# Reading a Mixed Surface: Binder Design Against an ASCH Domain Protein

The target is an ASCH domain-containing protein from the bacterium Hymenobacter. The site poses a mixed chemical problem. Greasy and aromatic side chains (Ile7, Trp26, Trp45, Trp108, Leu128) sit among positively charged ones (Arg24, Arg106, Arg107, Lys125), and the loops between them expose backbone groups that can hydrogen-bond. A binder must offer nonpolar surface, negative charge and polar groups, each in its proper place.

Target sequence: MKAISLIQPYATLIMLGYKSYETRSWTTKHRGPLAIAASAGKPKWAREVAEKDPIVSALLAKHSLTFDTLPRGGIVGTCQVGEMNPTDGFSELSDTERACGDYGPRRWAWTLYDVRPLPRLVGCKGALSIWQVPDAIAALVEHALAA

The binder is a small helical protein of 89 residues. Its third and fourth helices, with the loop between them, face the target.

Starting binder sequence: DLRLTDEERRELKREARRIRRAYLRNPGFDRLGALRRLLRQAFPDEPGENIVEELVRYLESQVYESAEEAADDMVRAVDQMLEVIDEQR

The two are predicted to dock like this:
């Protein structure tokens, strides 16, 4: 099971269906199943987005979520990763989607689909880039999705 | 543009391990500042700046139980970044 780590609130924005693209400065050949992990930390810039960005703050408030209540330190759900396209091709992007990523130059938007939230966080330490979920943890994730 | 020679890659990894040792001797040492400076020297153009900032943001977003865990993850993240760079087309 392959996974990628995101800084909250972005992992939750995927799980709620507002963030349909992951934006990165790099691509990979991996396509298909991808677990979404939420990093454990609370960097100041991410708190500022969650509390002060007009779109992101409103989305969290709509779901009765705050920066501090978001699940962290594990896998929050799974998705499928599809096409990866240069961000400069995204001229018709909604304000919501644009607020959920970084569409600056020399970046890539990774298409995410078939999002499946876990009912509870599955604790897991992440890594940089795409990483392999340990077999025991992958089994817990697959079992939770089958239920 | 982002590619390093084998010698440059080895030197980068040696310098990252020096930062690890400095941090383990003194956890007040600014390991992320030192790492950012090292990597910006190795990757001075705009594509390099983007990847370096993503690596540093990853490390800033982690919570560690020990200085050793933090230092080890820093070195591992550099190795993973170099693998990502080698895979770009």
């Amino acid at each position: 099971m392959k996974a990628i780590s995101l800084i909250q609130p972005y992992a939750t924005l995927i799980m709620l269906g507002y963030k349909s693209y992951e934006t990165r400065s790099w691509t990979t050949k991996h396509r298909g199943p991808l677990a979404i992990a939420a990093s454990a930390g609370k960097p100041k810039w991410a708190r500022e987005v969650a509390e002060k960005d007009p779109i992101v703050s409103a989305l969290l408030a709509k779901h009765s979520l705050t920066f501090d209540t978001l699940p962290r330190g594990g896998i929050v759900g799974t998705c499928q990763v599809g096409e990866m396209n240069p961000t400069d091709g995204f001229s018709e992007l909604s304000d919501t989607e644009r607020a959920c990523g970084d569409y600056g130059p020399r970046r890539w938007a990774w298409t995410l689909y078939d999002v499946r939230p876990l009912p509870r966080l599955v604790g897991c330490k992440g890594a940089l880039s795409i990483w392999q979920v340990p077999d025991a943890i992958a089994a817990l994730v697959e079992h939770a999705l089958a239920a | 543009d982002l590619r390093l020679t084998d010698e440059e890659r080895r030197e980068l990894k040696r310098e990252a391990r020096r930062i690890r040792r400095a941090y383990l001797r003194n956890p007040g040492f600014d390991r992320l500042g030192a790492l950012r400076r090292l990597l910006r020297q190795a990757f001075p153009d705009e594509p390099g700046e983007n990847i370096v900032e993503e690596l540093v943001r990853y490390l800033e977003s982690q919570v560690y139980e020990s200085a050793e865990e933090a230092a080890d993850d820093m070195v591992r993240a550099v190795d993973q970044m170099l693998e990502v760079i080698d895979e770009q087309r």

In the starting model, binder Glu46 and Glu54 form salt bridges with the target's Arg106 and Arg107, and Glu69 pairs with Lys125. Leu55, Tyr58 and Gln80 lie against Leu128, while Val84 and Gln88 cover Trp26.

Structures and outcomes alike are computed by a model, not measured, and whether any of these proteins really binds is unknown. Each candidate below is compared with the current lead, which at first is the starting design.

1. The first candidate carries N50Y/S61P/M81F. The binder with these three mutations is predicted to underperform the current lead by a wide margin, so the lead stands. In the lead, Asn50 (helix 3) makes slight contact with the target's Ser25, Pro105 and Arg106, Ser61 (end of helix 3) touches Ile7 and shares a backbone-to-backbone hydrogen bond with Gly41, and Met81 (helix 4) grazes Leu128. The model finds no trustworthy bound arrangement for the triple mutant. Proline lacks the backbone N–H of other residues, which may contribute, but the three changes cannot be separated.

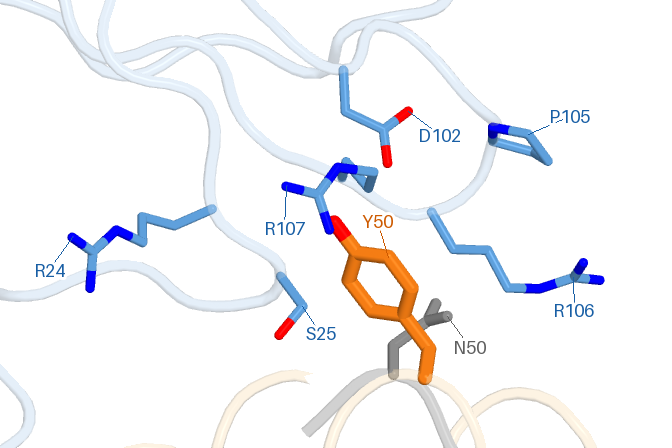
The N50Y mutation, with the old side chain in gray, the new one in orange, and target residues including Arg24, Ser25 and Arg106 in blue. Here and below, any dashes link polar atoms that lie close in one sampled model; the text counts only contacts that most of the models share.

2. The next candidate changes one helix 3 residue, R57E. Given this mutation, the model would expect binding that is essentially unaltered, and the lead is kept. Arg57 lies against the target's Trp45, and Glu57 does the same. The charge reverses, yet neither side chain has a charged partner on the target, which may be why the swap costs so little.

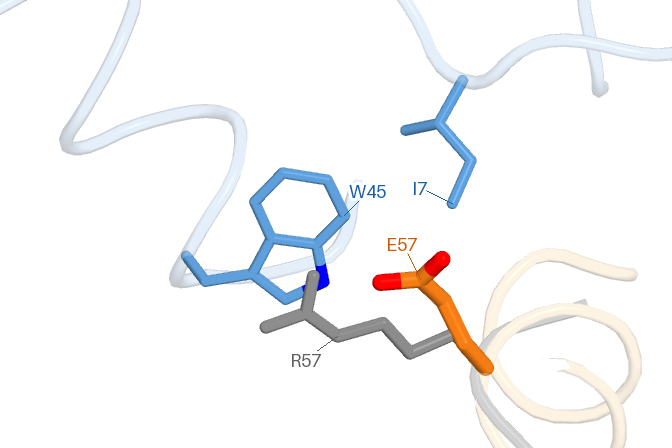
The R57E mutation beside the target's Ile7 and Trp45.

3. Here the mutation is A77L, in helix 4. Taken on its own, A77L appears to disfavor binding strongly, by the model's prediction, and it is not carried forward. Ala77 only brushes the target's Leu128. More nonpolar surface beside a leucine sounds attractive, but the model no longer places the binder with confidence. A plausible inference is that leucine is too bulky for the space alanine occupies.

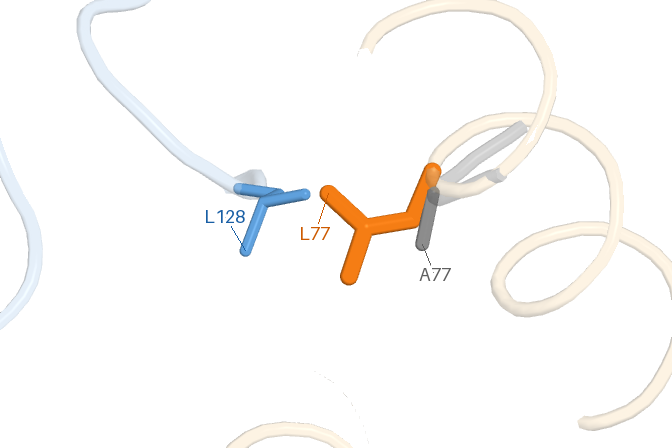
The A77L mutation beside the target's Leu128.

4. This candidate combines S61T/V63I/V84I, three small enlargements. The binder with S61T/V63I/V84I is predicted to fall far short of the current lead, which remains in place. Before the change, Ser61 contacts Ile7 and Gly41, Val63 (in the loop after helix 3) rests on Ala40, and Val84 (helix 4) covers Trp26. Afterward there is no reliable interface to read. Each mutation adds only one carbon, so crowding is a possible cause, but the model does not show which position is responsible.

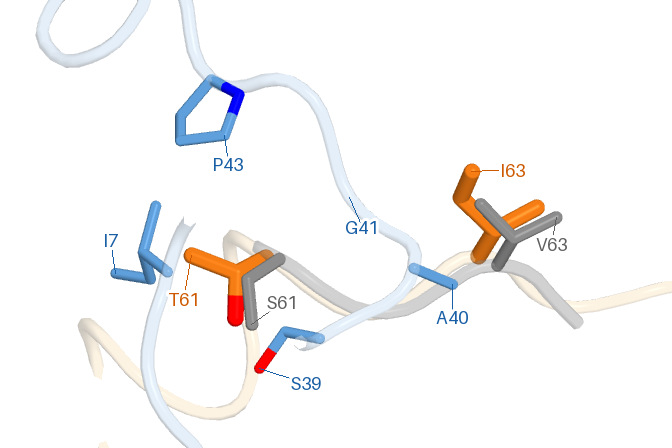
The S61T and V63I mutations, with target residues including Ile7, Ser39, Ala40 and Gly41.

5. Three helix 3 residues change together in E46L/E54T/Y58H. Given these mutations, the model would expect binding that is greatly diminished, and the lead is unchanged. Glu46 pairs with the target's Arg106. Glu54 pairs with Arg107 and hydrogen-bonds to Ser25 and Trp26. Tyr58 covers Ala127 and Leu128. The altered binder has no dependable predicted pose. Two negative charges facing arginines are removed at once, a likely contributor, though the effect of Y58H cannot be set apart.

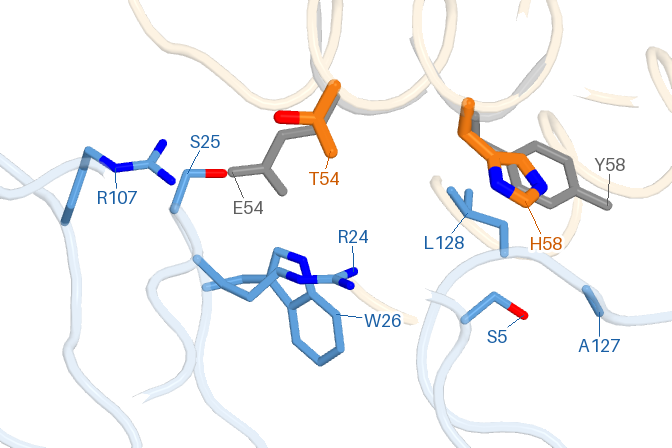
The E54T and Y58H mutations, with target residues including Arg24, Ser25, Arg107 and Leu128.

6. The mutation in this candidate is Q88M, near the end of helix 4. Taken on its own, Q88M appears to be binding-neutral in the model, and the lead does not change. Gln88 touches the target's Trp26 and hydrogen-bonds to the backbone of Thr27. Met88 gives up that hydrogen bond but reaches both Trp26 and Trp108. Added nonpolar contact may roughly repay the lost polar one.

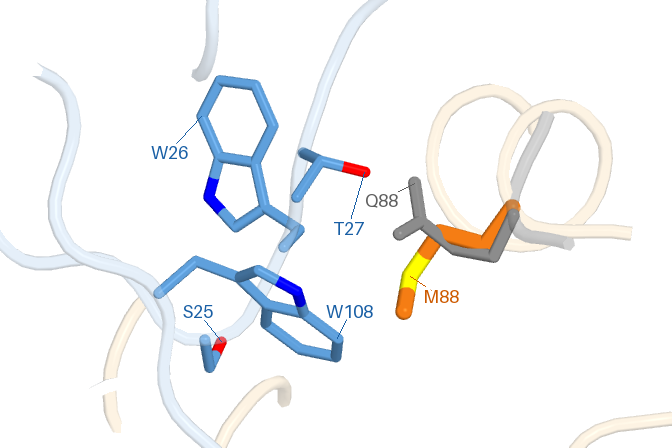
The Q88M mutation, with the target's Ser25, Trp26, Thr27 and Trp108.

7. Position 57 returns, now as R57W. The binder with R57W is predicted to underperform the current lead, plainly though not drastically, so Arg57 stays. Where Arg57 lies against the target's Trp45, Trp57 loses that contact and comes only lightly near Ile7. Glutamate kept the Trp45 contact at this position with no predicted penalty, so its loss is a reasonable explanation here. Two aromatic residues near each other do not guarantee a stacked pair.

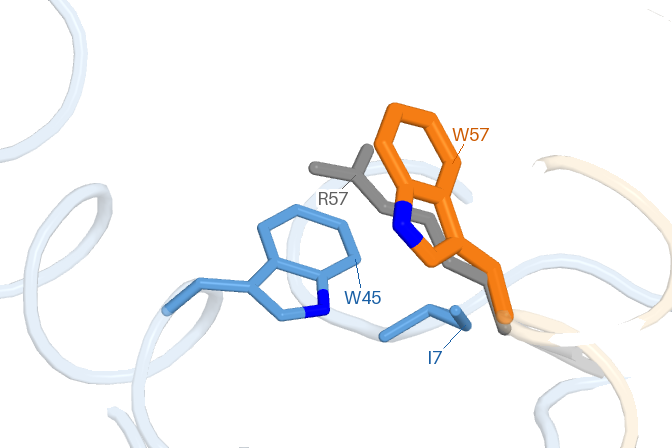
The R57W mutation beside the target's Ile7 and Trp45.

8. This candidate joins Q80W/Q88F/R89E at the end of the binder. Given these mutations, the model would expect binding that is much diminished, and none is retained. Gln80 lies on the target's Leu128, Gln88 contacts Trp26 and Thr27, and Arg89 has no lasting contact with the target. The triple mutant gives no pose worth interpreting. Two large aromatic rings arrive together, and their bulk may be hard to fit, but no single mutation can be blamed.

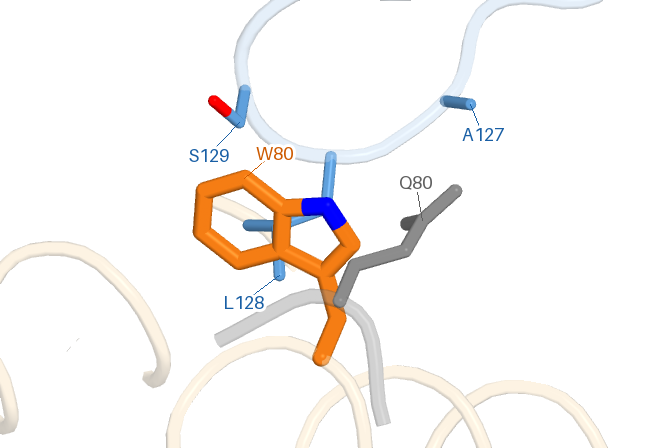
The Q80W mutation, with the target's Ala127, Leu128 and Ser129.

9. The mutation is I51T, in helix 3. Taken on its own, I51T appears to be binding-neutral by prediction, and the lead keeps Ile51. The isoleucine makes only marginal contact with the target's Ser25, whereas Thr51 hydrogen-bonds to it. The polar match is sensible, but threonine also offers less nonpolar surface, and the two effects may cancel.

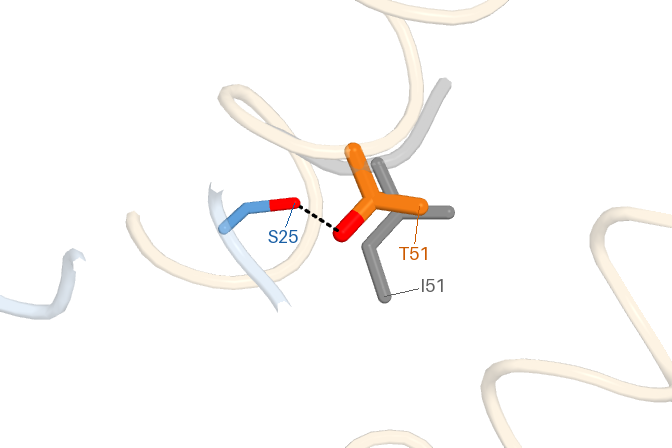
The I51T mutation beside the target's Ser25.

10. In the loop between helices 3 and 4, this candidate carries Y64K. The binder with Y64K is predicted to do far worse than the current lead, so Tyr64 is retained. Tyr64 makes only a slight contact with the target's Lys125, and the variant yields no confident placement. Lysine would bring a second positive charge close to Lys125, and repulsion between like charges is a likely part of the cause.

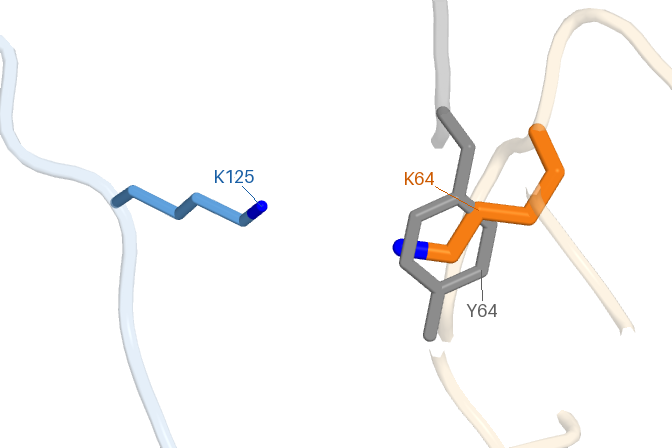
The Y64K mutation beside the target's Lys125.

11. A single helix 3 residue changes in E54N. Given this mutation, the model would expect binding that is severely diminished, and Glu54 remains. Glu54 contacts the target's Arg24 and Ser25, hydrogen-bonds to Ser25 and Trp26, and forms a salt bridge with Arg107. Asparagine is still polar but shorter and uncharged, so it cannot supply that salt bridge. With no confident pose for the variant, this is an inference, but here the mutation stands alone.

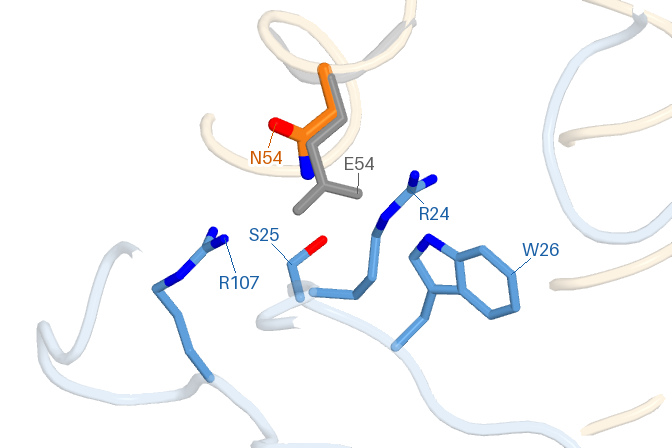
The E54N mutation, with the target's Arg24, Ser25, Trp26 and Arg107.

12. The mutation is R89Q, at the binder's last residue. Taken on its own, R89Q appears to be binding-neutral in the model, and the lead is unchanged. Neither Arg89 nor Gln89 holds a steady contact with the target, so a change of charge here would be expected to matter little.

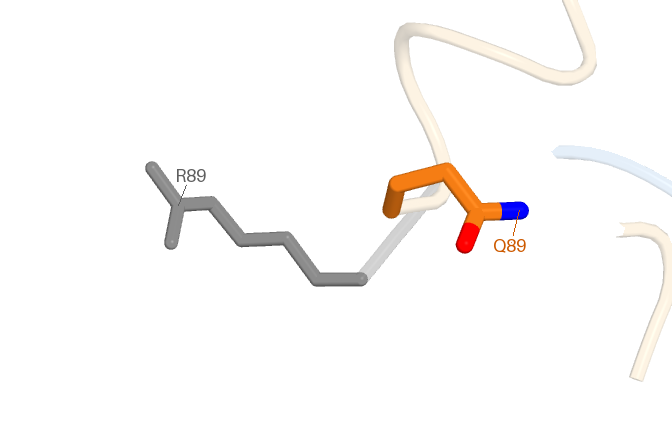
The R89Q mutation at the end of the binder, with no target residue close enough to be drawn.

13. Near the start of helix 3, this candidate carries P47Q. The binder with P47Q is predicted to outbind the current lead and replaces it, so later candidates contain Gln47. Pro47 sits against the target's Arg106, while Gln47 touches it only lightly. The contacts therefore do not explain the gain.

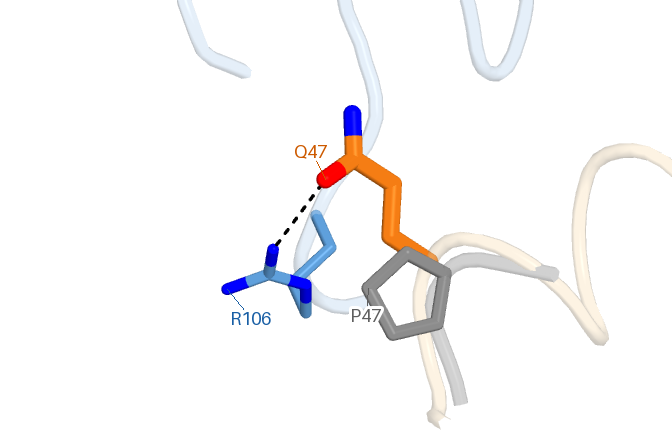
The P47Q mutation beside the target's Arg106.

14. On this new lead, the mutation is Q80R in helix 4. Given Q80R, the model would expect binding that is about the same, and Gln80 is kept. Arg80 still lies on the target's Leu128 and adds hydrogen bonds to Ser129 and to the backbone of Ile130. Elsewhere, Asn50 gains one to the backbone of Arg106. Why these additions bring no predicted benefit is not evident from the contacts.

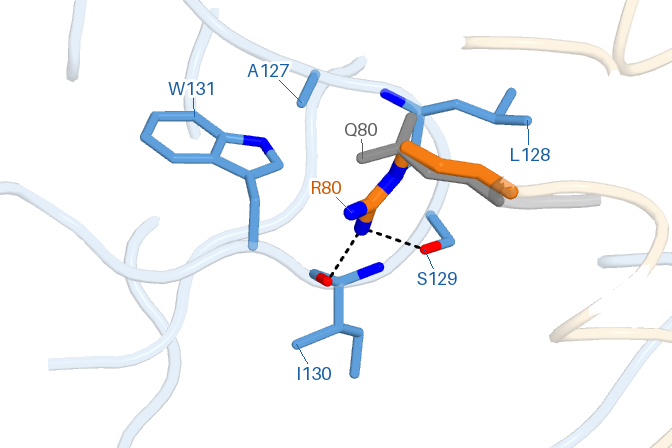
The Q80R mutation, with target residues including Leu128, Ser129 and Ile130.

15. Position 51 is revisited with I51M. Taken on its own, I51M appears to favor binding, according to the model, and it joins P47Q in the lead. Ile51 makes only marginal contact with the target's Ser25. Met51 lies against Trp26, and its backbone hydrogen-bonds to Ser25. Gln47 also gains a hydrogen bond to the backbone of Ser25. Methionine's long, nonpolar side chain suits an aromatic neighbor, which probably helps.

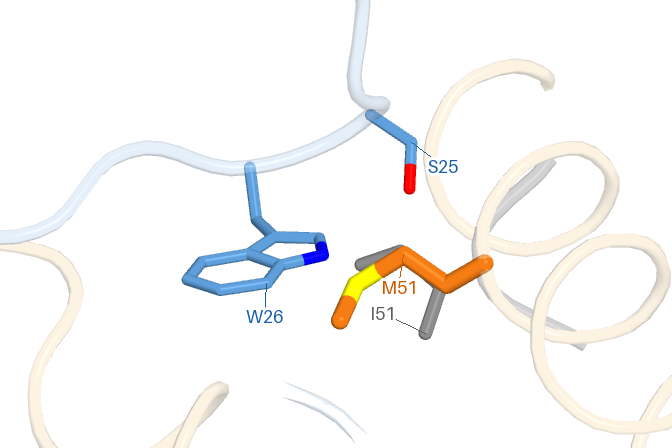
The I51M mutation, with the target's Ser25 and Trp26.

16. This candidate combines R9A/N50L/V84I. The binder with R9A/N50L/V84I is predicted to outperform the current lead, and all three mutations are kept. Residue 9, in helix 1, has no steady target contact before or after. Asn50 hydrogen-bonds to the backbone of the target's Pro105 and Arg106, while Leu50 instead rests on Arg106. Ile84 keeps Val84's contact with Trp26 and adds Ser129. Gln47 gains a hydrogen bond to the backbone of Arg106, and Glu46 loses a contact with Pro105. Extra nonpolar contact may help, but the credit cannot be divided.

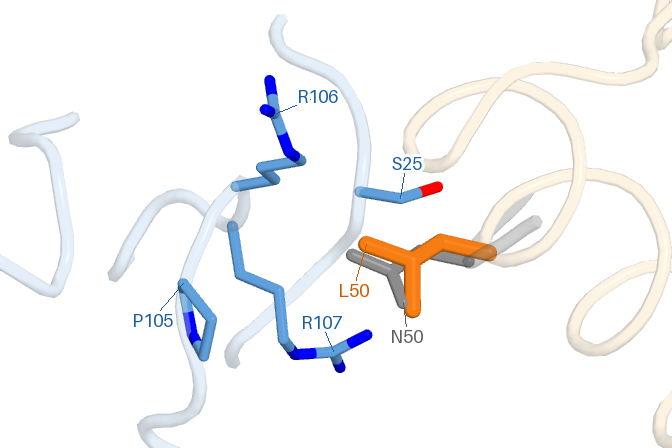
The N50L mutation, with the target's Ser25, Pro105, Arg106 and Arg107.

The last lead is the best design overall. It carries R9A/P47Q/N50L/I51M/V84I and is predicted to bind far better than the starting design.

Final binder sequence: DLRLTDEEARELKREARRIRRAYLRNPGFDRLGALRRLLRQAFPDEQGELMVEELVRYLESQVYESAEEAADDMVRAVDQMLEIIDEQR

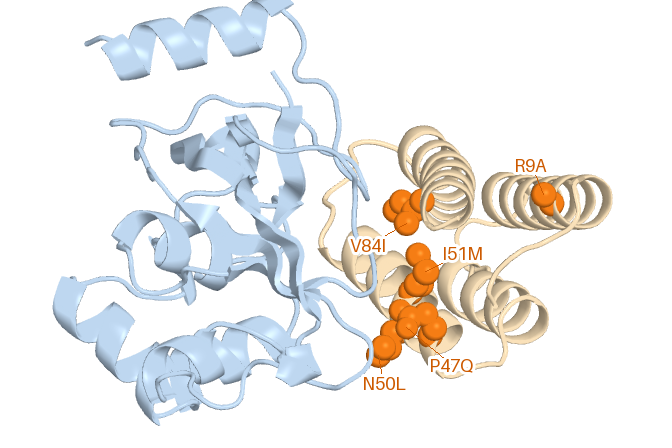
The whole final complex, with the target in pale blue, the binder in pale orange, and the side chains that differ from the start as orange spheres.

What does this target want from a binder? The predictions favor negative charge facing its arginines. Glu54 is the clearest case: asparagine alone, and threonine in company, both coincide with a large predicted loss. Glu46 and Glu69 also form salt bridges, with Arg106 and Lys125, but neither has been tested alone.

Around Trp26, the predictions favor flexible or modest nonpolar side chains. Met51 is supported by its own trial. Ile84 appears in one poor combination and one good one, so its own effect is unsettled, as is that of Leu50 over Arg106. Gln47 is favored too, and in the final model it hydrogen-bonds to the backbone of Ser25 and Arg106.

Near Leu128, Leu55 and Tyr58 supply nonpolar surface, and position 77 is best left as a small alanine. Ser61, beside Ile7 and Gly41, is also best left alone, although its replacements were only tried alongside other changes. Position 57 should keep its contact with Trp45, which arginine and glutamate do and tryptophan does not. Positions 80 and 88 accept some single changes, but large aromatics there came with a poor combined result. Finally, the predictions advise against placing a positive charge at position 64, near Lys125.